Mutational analysis of a nanobody designed against a Pseudomonas RHS repeat protein

The target is an RHS repeat domain-containing protein from Pseudomonas, possibly a single domain of it. The site is a run of β-strands and their connecting loops, bearing aromatic, aliphatic and charged side chains.

Target sequence: VTAYQYDDAGRLVAFFSGDDEPTSYEHDNGFVRVVRRGQAVWKYERNDQGDITRKTDPNGHVTDYSYNKYGQLTGVWYPDHNCHRLVWNERGQLTEEQLPNGGVKRYRYDDLGRQVAREDEYGALTQYQW

Starting nanobody (VHH, 124 residues): EVQLVESGGGLVQPGGSLRLSCAASRFGFSISYFYWVRQAPGKGLEWVSEINLNTGETKYPDSVKGRFTISRDNAKNTLYLQMNSLRPEDTAVYYCAATEPFLEFFEGFGPLYRGQGTLVTVSS

Modelled complex:
């Protein structure tokens, strides 16, 4: 049996599954700051815009997130110190991901903002018609 | 903080079309995955579309693929669901919903934020 509890503002505060321990979500100033499941605790730090800047997992391992002045994600620093970087164009569209292993994924868009191509880290190209 | 308001529901005949709207109080990277989900009478929640607002990538389950299209008006903090070729089994309360990409969800069940919903009835 799956059940969800929401507060008066429509925010999820608990999730129940018949097979698993309940998950709870603690909100501060409108944003989730703590997720709990059993004894496991995830903690989240946020910037003034509410975007997550740091996640601490139940074992104390930290992932950090960086953003540019427009609020777009530019980097993820994993606990093993590998980095995932993201590059945005002037229209606010993601054009490139630099994966932790050194691979690069690329994306192209039409004038209406629809993705028309993606290239994976192995160079495989997928194209879309709109 | 995050508020979602759905509109555009109503009664339509089978084979008809309807466009739902969702006004959102805030878009941003931490709140950048948006969904339409639905709940038919006596049933659980079923997702029917997903959009990553940062990449534009969309996804649909097989039950609606080719008939439903999620989209966004970049200027207005508004999401849409275009529903074509509607069937009686599409009858449900439709919610727009948001989850954050970096929060830990062991099962991935349930959207983190949702509106109050808009009823779509498909009947002949």
């Amino acid at each position: 049996v799956t059940a969800y509890q929401y507060d008066d503002a429509g925010r999820l505060v608990a999730f129940f599954s018949g097979d698993d321990e309940p998950t709870s979500y603690e909100h501060d100033n409108g944003f989730v700051r703590v997720v709990r499941r059993g004894q496991a605790v995830w903690k989240y730090e946020r910037n003034d815009q509410g975007d997550i800047t740091r996640k601490t997992d139940p074992n104390g391992h930290v992932t950090d997130y960086s953003y540019n002045k427009y609020g777009q994600l530019t980097g993820v620093w994993y606990p093993d110190h590998n980095c995932h970087r993201l590059v945005w164009n002037e229209r606010g569209q993601l054009t490139e991901e630099q994966l932790p292993n050194g691979g690069v994924k690329r994306y192209r868009y039409d004038d209406l903002g629809r993705q028309v191509a993606r290239e994976d880290e192995y160079g495989a190209l997928t194209q879309y018609q709109w | 903080e995050v508020q979602l308001v759905e509109s555009g529901g109503g009664l339509v005949q089978p084979g008809g079309s309807l466009r739902l709207s969702c006004a959102a109080s805030r878009f941003g990277f931490s709140i950048s995955y948006f969904y339409w989900v639905r709940q038919a009478p006596g049933k659980g929640l079923e997702w029917v579309s997903e959009i990553n607002l940062n990449t534009g990538e969309t996804k649909y389950p097989d039950s609606v693929k080719g008939r439903f299209t999620i989209s966004r008006d970049n200027a207005k903090n508004t999401l849409y669901l275009q529903m074509n070729s509607l069937r009686p089994e599409d009858t449900a309360v439709y919610y727009c919903a948001a989850t954050e990409p970096f929060l830990e969800f062991f099962e991935g069940f349930g959207p983190l934020y949702r509106g109050q919903g808009t009823l779509v009835t498909v009947s002949s």

All structures and outcomes here are computed predictions, with nothing measured in the laboratory. Numbering is sequential along each chain and follows no antibody scheme. Mutations are always in the binder, and target residues are labelled as such. Each round mutates the current lead, initially the starting design, and is compared with it.

Round 1. S30G in CDR1, with E100L and L112K in CDR3, is predicted to impair binding. Neither this variant nor the starting design can be placed reliably on the target, so no contact explains the difference. The starting design remains the current lead.

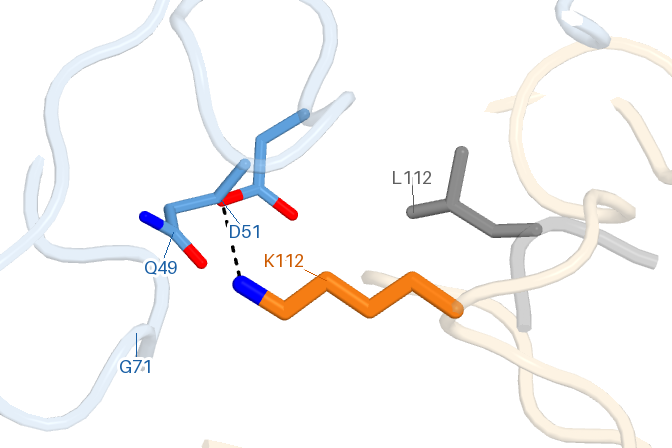
L112K near target Q49, D51 and G71, with the earlier binder laid onto the new pose (old side chain gray, new orange, target residues blue). Here and below, any dashes link polar atoms that lie close in one sampled model; the description keeps to bonds found in a majority of the models.

Round 2. T55K in CDR2 and E100D in CDR3 leave predicted binding about unchanged. K55 lies against target L94 and forms a salt bridge with target E97, while D100 pairs with target R46. These plausible charge pairs bring no overall advantage, and neither mutation is kept.

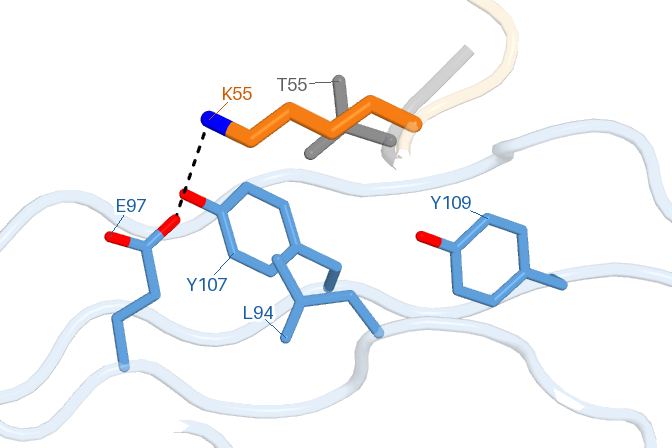
T55K with target L94, E97, Y107 and Y109.

Round 3. Combining F29Y in CDR1 with F102V and Y113I in CDR3 is predicted to impair binding. The variant has no dependable pose, which leaves the cause open, and it is discarded.

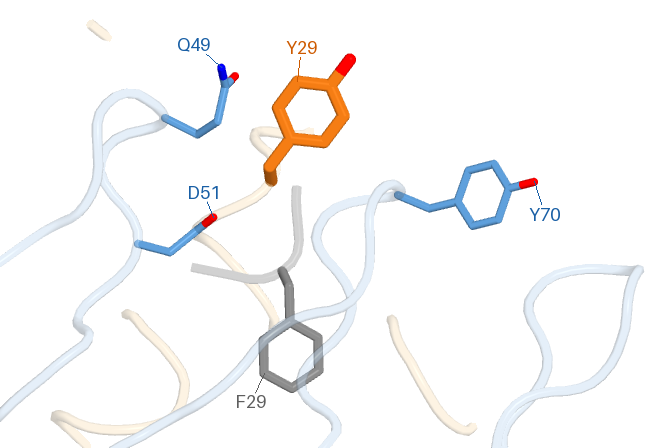
F29Y near target Q49, D51 and Y70, with the earlier binder superposed on the new pose.

Round 4. F29R in CDR1 and P111F in CDR3 are predicted to improve binding. A defined pose replaces the uncertain one. R29 forms a salt bridge with target D51, rests against target Q49 and G71, and hydrogen bonds to the backbone of target Y70. F111 contacts target Y4, and its backbone hydrogen bonds to target Y6. Arginine plausibly suits the acidic loop residue, and replacing proline frees a backbone amide, but the effects cannot be separated. This variant becomes the current lead.

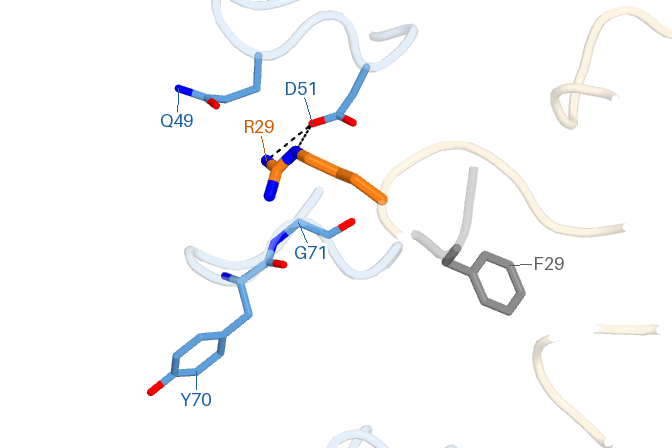
F29R near target Q49, D51, Y70 and G71, with the earlier binder superposed on the new pose.

Round 5. With F106G and L112I, both in CDR3, binding is predicted to improve. F106 has no stable target contact, and the glycine replacing it only grazes target F15 and R37. I112 keeps the main-chain hydrogen bond with target L12 but gives up the leucine's packing against target L12 and V32. Elsewhere, binder R26 and S30 engage target D51, while binder E104 loses its salt bridge with target K55. The benefit may therefore be indirect, arising from a better seating of CDR1. Both mutations are carried forward.

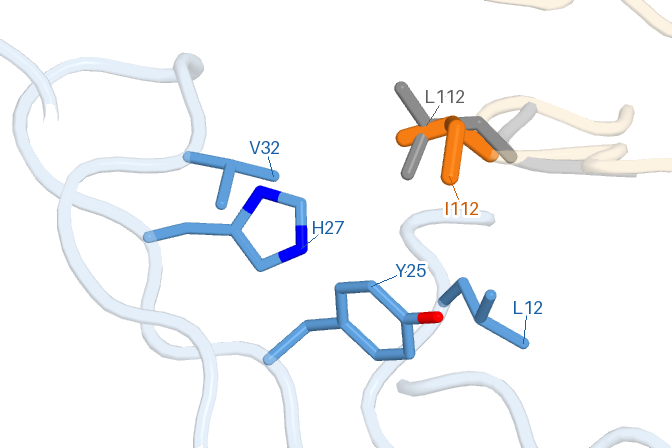
L112I with target L12, Y25, H27 and V32.

Round 6. The pair R29N in CDR1 and F102W in CDR3 is predicted to impair binding. The shorter, neutral N29 loses the salt bridge with target D51 and only brushes the nearby loops. W102 retains the phenylalanine's contacts with target Y44, Y65 and L73 and adds target I52, while binder Y113 stops packing against target R11. The lost charge pair is a likely cause, although the bulkier ring may contribute. The current lead stands.

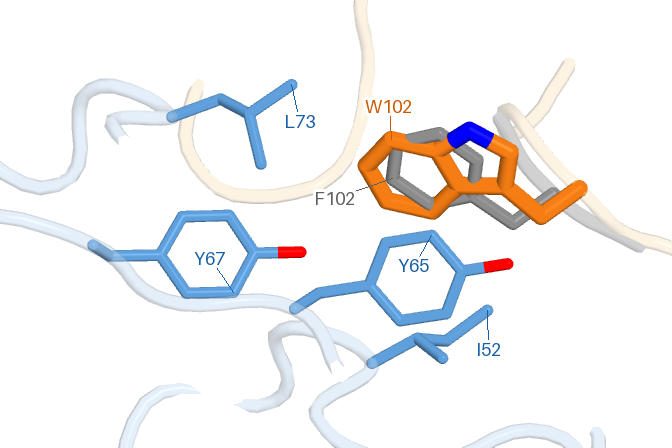
F102W with target I52, Y65, Y67 and L73.

Round 7. R29A in CDR1, with E100D and F105L in CDR3, is predicted to impair binding severely. A29 reaches target Y67 and hydrogen bonds to target D51 through its backbone, but the salt bridge is gone. D100 lies against target I52 instead of pairing with target R46. Where F105 covers target Y4, L12, F15 and Y25, L105 only skims target Y25 and R37. Losing charge pairs in both loops probably outweighs the contacts gained elsewhere, and the variant is dropped.

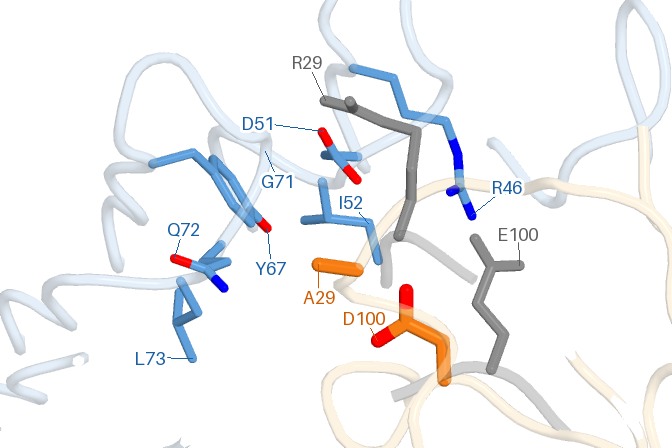
R29A and E100D with target R46, D51, I52, Y67, G71, Q72 and L73.

Round 8. R26M in CDR1 and I112S in CDR3 are predicted to impair binding. M26 holds none of the arginine's contacts with target F31, Q49 and D51, and binder R29 also loses its salt bridge with target D51. S112 preserves the main-chain bond with target L12, which points to CDR1 as the likelier source of the loss. Neither mutation is retained.

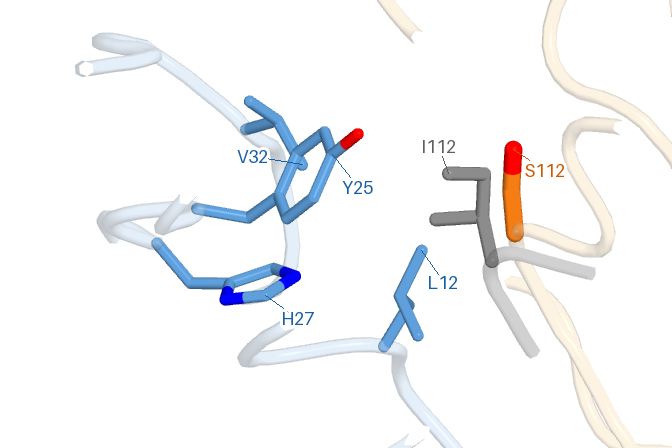
I112S with target L12, Y25, H27 and V32.

Round 9. Introducing E104D and F111L in CDR3 is predicted to impair binding greatly. E104 lies along target V35, R37 and W42, pairs with that arginine, and hydrogen bonds through its backbone to target Y25 and Y44. D104 has the same charge but is one methylene shorter and makes no lasting contact, suggesting that reach matters here. L111 keeps the backbone bond to target Y6 but loses the packing against target Y4. The current lead is unchanged.

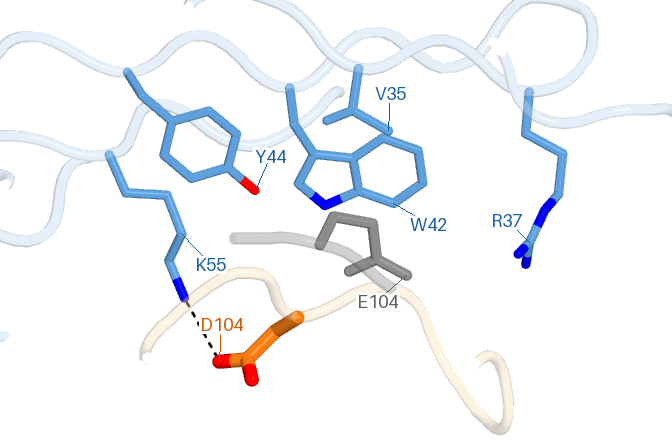
E104D with target V35, R37, W42, Y44 and K55.

Round 10. R29S in CDR1 and the reversion G106F in CDR3 are together predicted to impair binding. Like asparagine and alanine, serine at position 29 forfeits the salt bridge with target D51. F106 now settles against target R37 and W42, but binder E104 loses its packing against target V35 and R37, and binder F102 its backbone bond to target Y44. The ring may crowd the glutamate out of position. Both mutations are set aside.

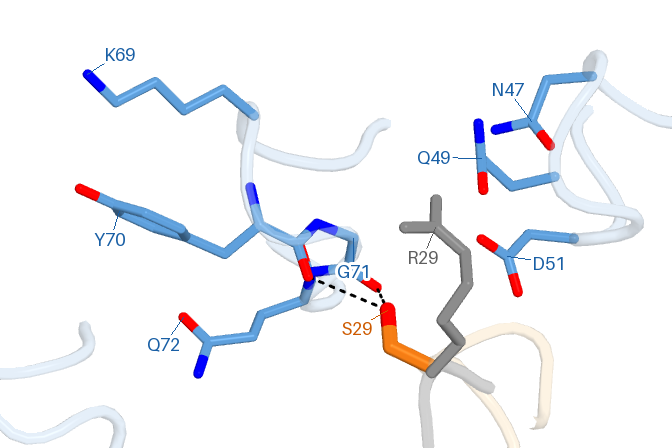
R29S with target N47, Q49, D51, K69, Y70, G71 and Q72.

Round 11. Y33K in CDR1, with L103I and F105L in CDR3, is predicted to improve binding. Position 33 has no persistent target contact before or after. I103 keeps the leucine's contacts with target V32, Y44 and I52 and adds target Y25. L105 trades aromatic packing for a backbone hydrogen bond to target R37. Nearby, binder G106 gains a backbone bond to target Y25 and binder E107 engages target F15 and S17, although some contacts with target Y4 and R11 lapse. CDR3 seems to fit the strands better, but no single mutation can be credited. F105L, also present in round 7, is evidently tolerated in this combination. All three mutations enter the current lead.

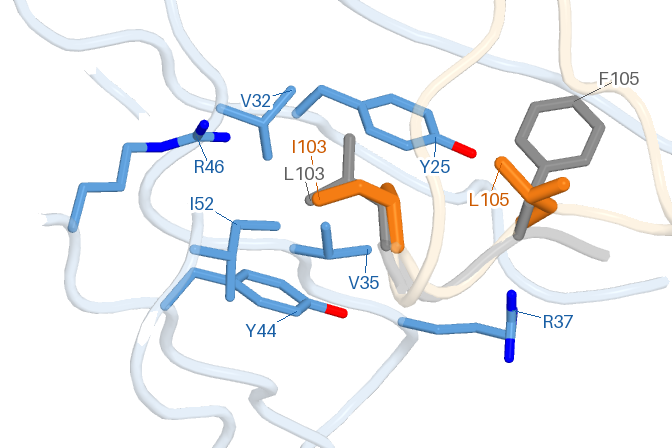
L103I and F105L with target Y25, V32, V35, R37, Y44, R46 and I52.

Round 12. R26D in CDR1 and E107D in CDR3 are predicted to impair binding. D26 loses the arginine's contacts, as might be expected when an acid replaces a partner of target D51. D107 no longer reaches target F15 or S17, yet stays close to the like charge of target D20. Either change could be responsible, and neither is kept.

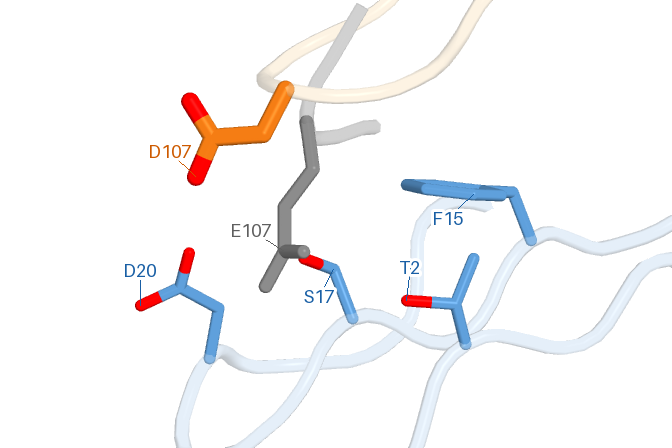
E107D with target T2, F15, S17 and D20.

Round 13. The adjacent CDR3 mutations L105G and G106S are predicted to impair binding. The backbone hydrogen bonds from position 105 to target R37 and from position 106 to target Y25 disappear, and binder E107 disengages from target F15 and S17. These positions probably act by shaping the loop, since moving a glycine changes which backbone angles are accessible. The current lead stays.

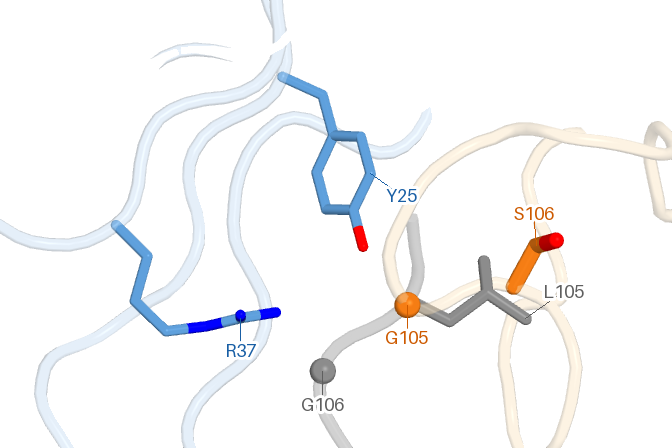
L105G and G106S near target Y25 and R37, with the earlier binder superposed on the new pose.

Round 14. Together, I103M, E104F and Y113N in CDR3 are predicted to impair binding sharply. M103 gains target V35 but loses target Y25 and I52. F104 still lies against target R37 and W42, but cannot form the salt bridge and lacks the backbone bond to target Y25. Position 113 makes only glancing contact with either side chain, so positions 103 and 104 are the likelier causes. The variant is rejected.

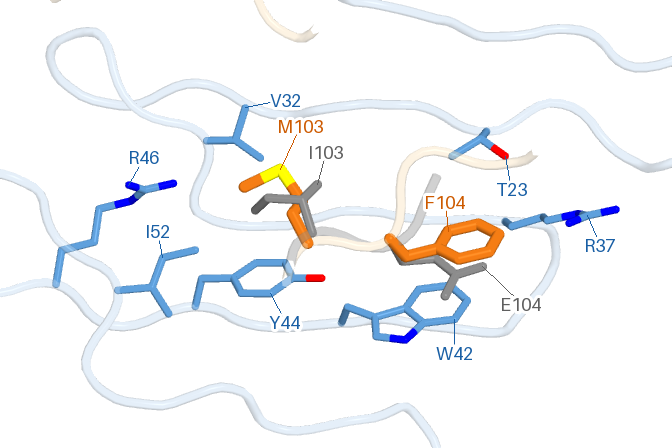
I103M and E104F with target T23, V32, R37, W42, Y44, R46 and I52.

Round 15. I103V and F111M in CDR3 are predicted to impair binding by a wide margin. The smaller V103 keeps target Y25, V32 and Y44 but no longer reaches target I52. M111 retains the backbone bond to target Y6 and adds contact with target Y4. Binder L105 and G106 lose their backbone bonds to the target, so these modest substitutions may unsettle the intervening loop. Neither is adopted.

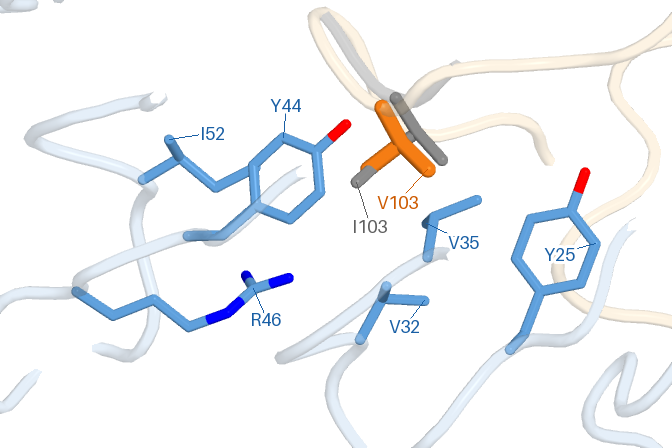
I103V with target Y25, V32, V35, Y44, R46 and I52.

The best design overall is the round 11 variant, which carries F29R, Y33K, L103I, F105L, F106G, P111F and L112I. It is predicted to bind far better than the starting design, and its interface is modelled with confidence.

Final sequence: EVQLVESGGGLVQPGGSLRLSCAASRFGRSISKFYWVRQAPGKGLEWVSEINLNTGETKYPDSVKGRFTISRDNAKNTLYLQMNSLRPEDTAVYYCAATEPFIELGEGFGFIYRGQGTLVTVSS

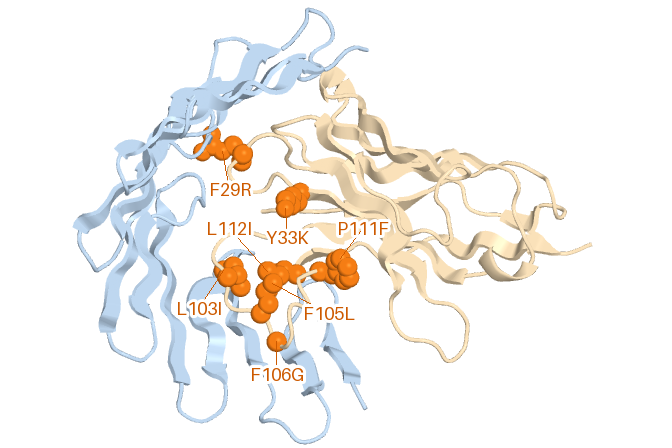
The final complex, with the target in pale blue, the binder in pale orange, and side chains that differ from the start as orange spheres.

In CDR1, the predictions favor long, positive side chains around target D51: arginines at binder positions 26 and 29, supported by a hydrogen bond from binder S30. In CDR3, they favor glutamate at positions 100 and 104, pairing with target R46 and R37 respectively, and at 107, reaching target F15 and S17. Hydrophobic packing comes from F102 against target Y65 and L73, from I103 among target Y25, V32, Y44 and I52, and from the untested F109 against target Y4, Y6, L12 and F15. Binder L105, G106, F111 and I112 contribute mainly backbone hydrogen bonds, so these positions appear to need residues that preserve the loop's shape.

Because every round combines mutations, these preferences are inferences. With that limit, the predictions argue against removing either CDR1 arginine, shortening the CDR3 glutamates to aspartate, placing an aromatic ring at 104, using valine or methionine at 103, restoring proline at 111, or adding a side chain at 106.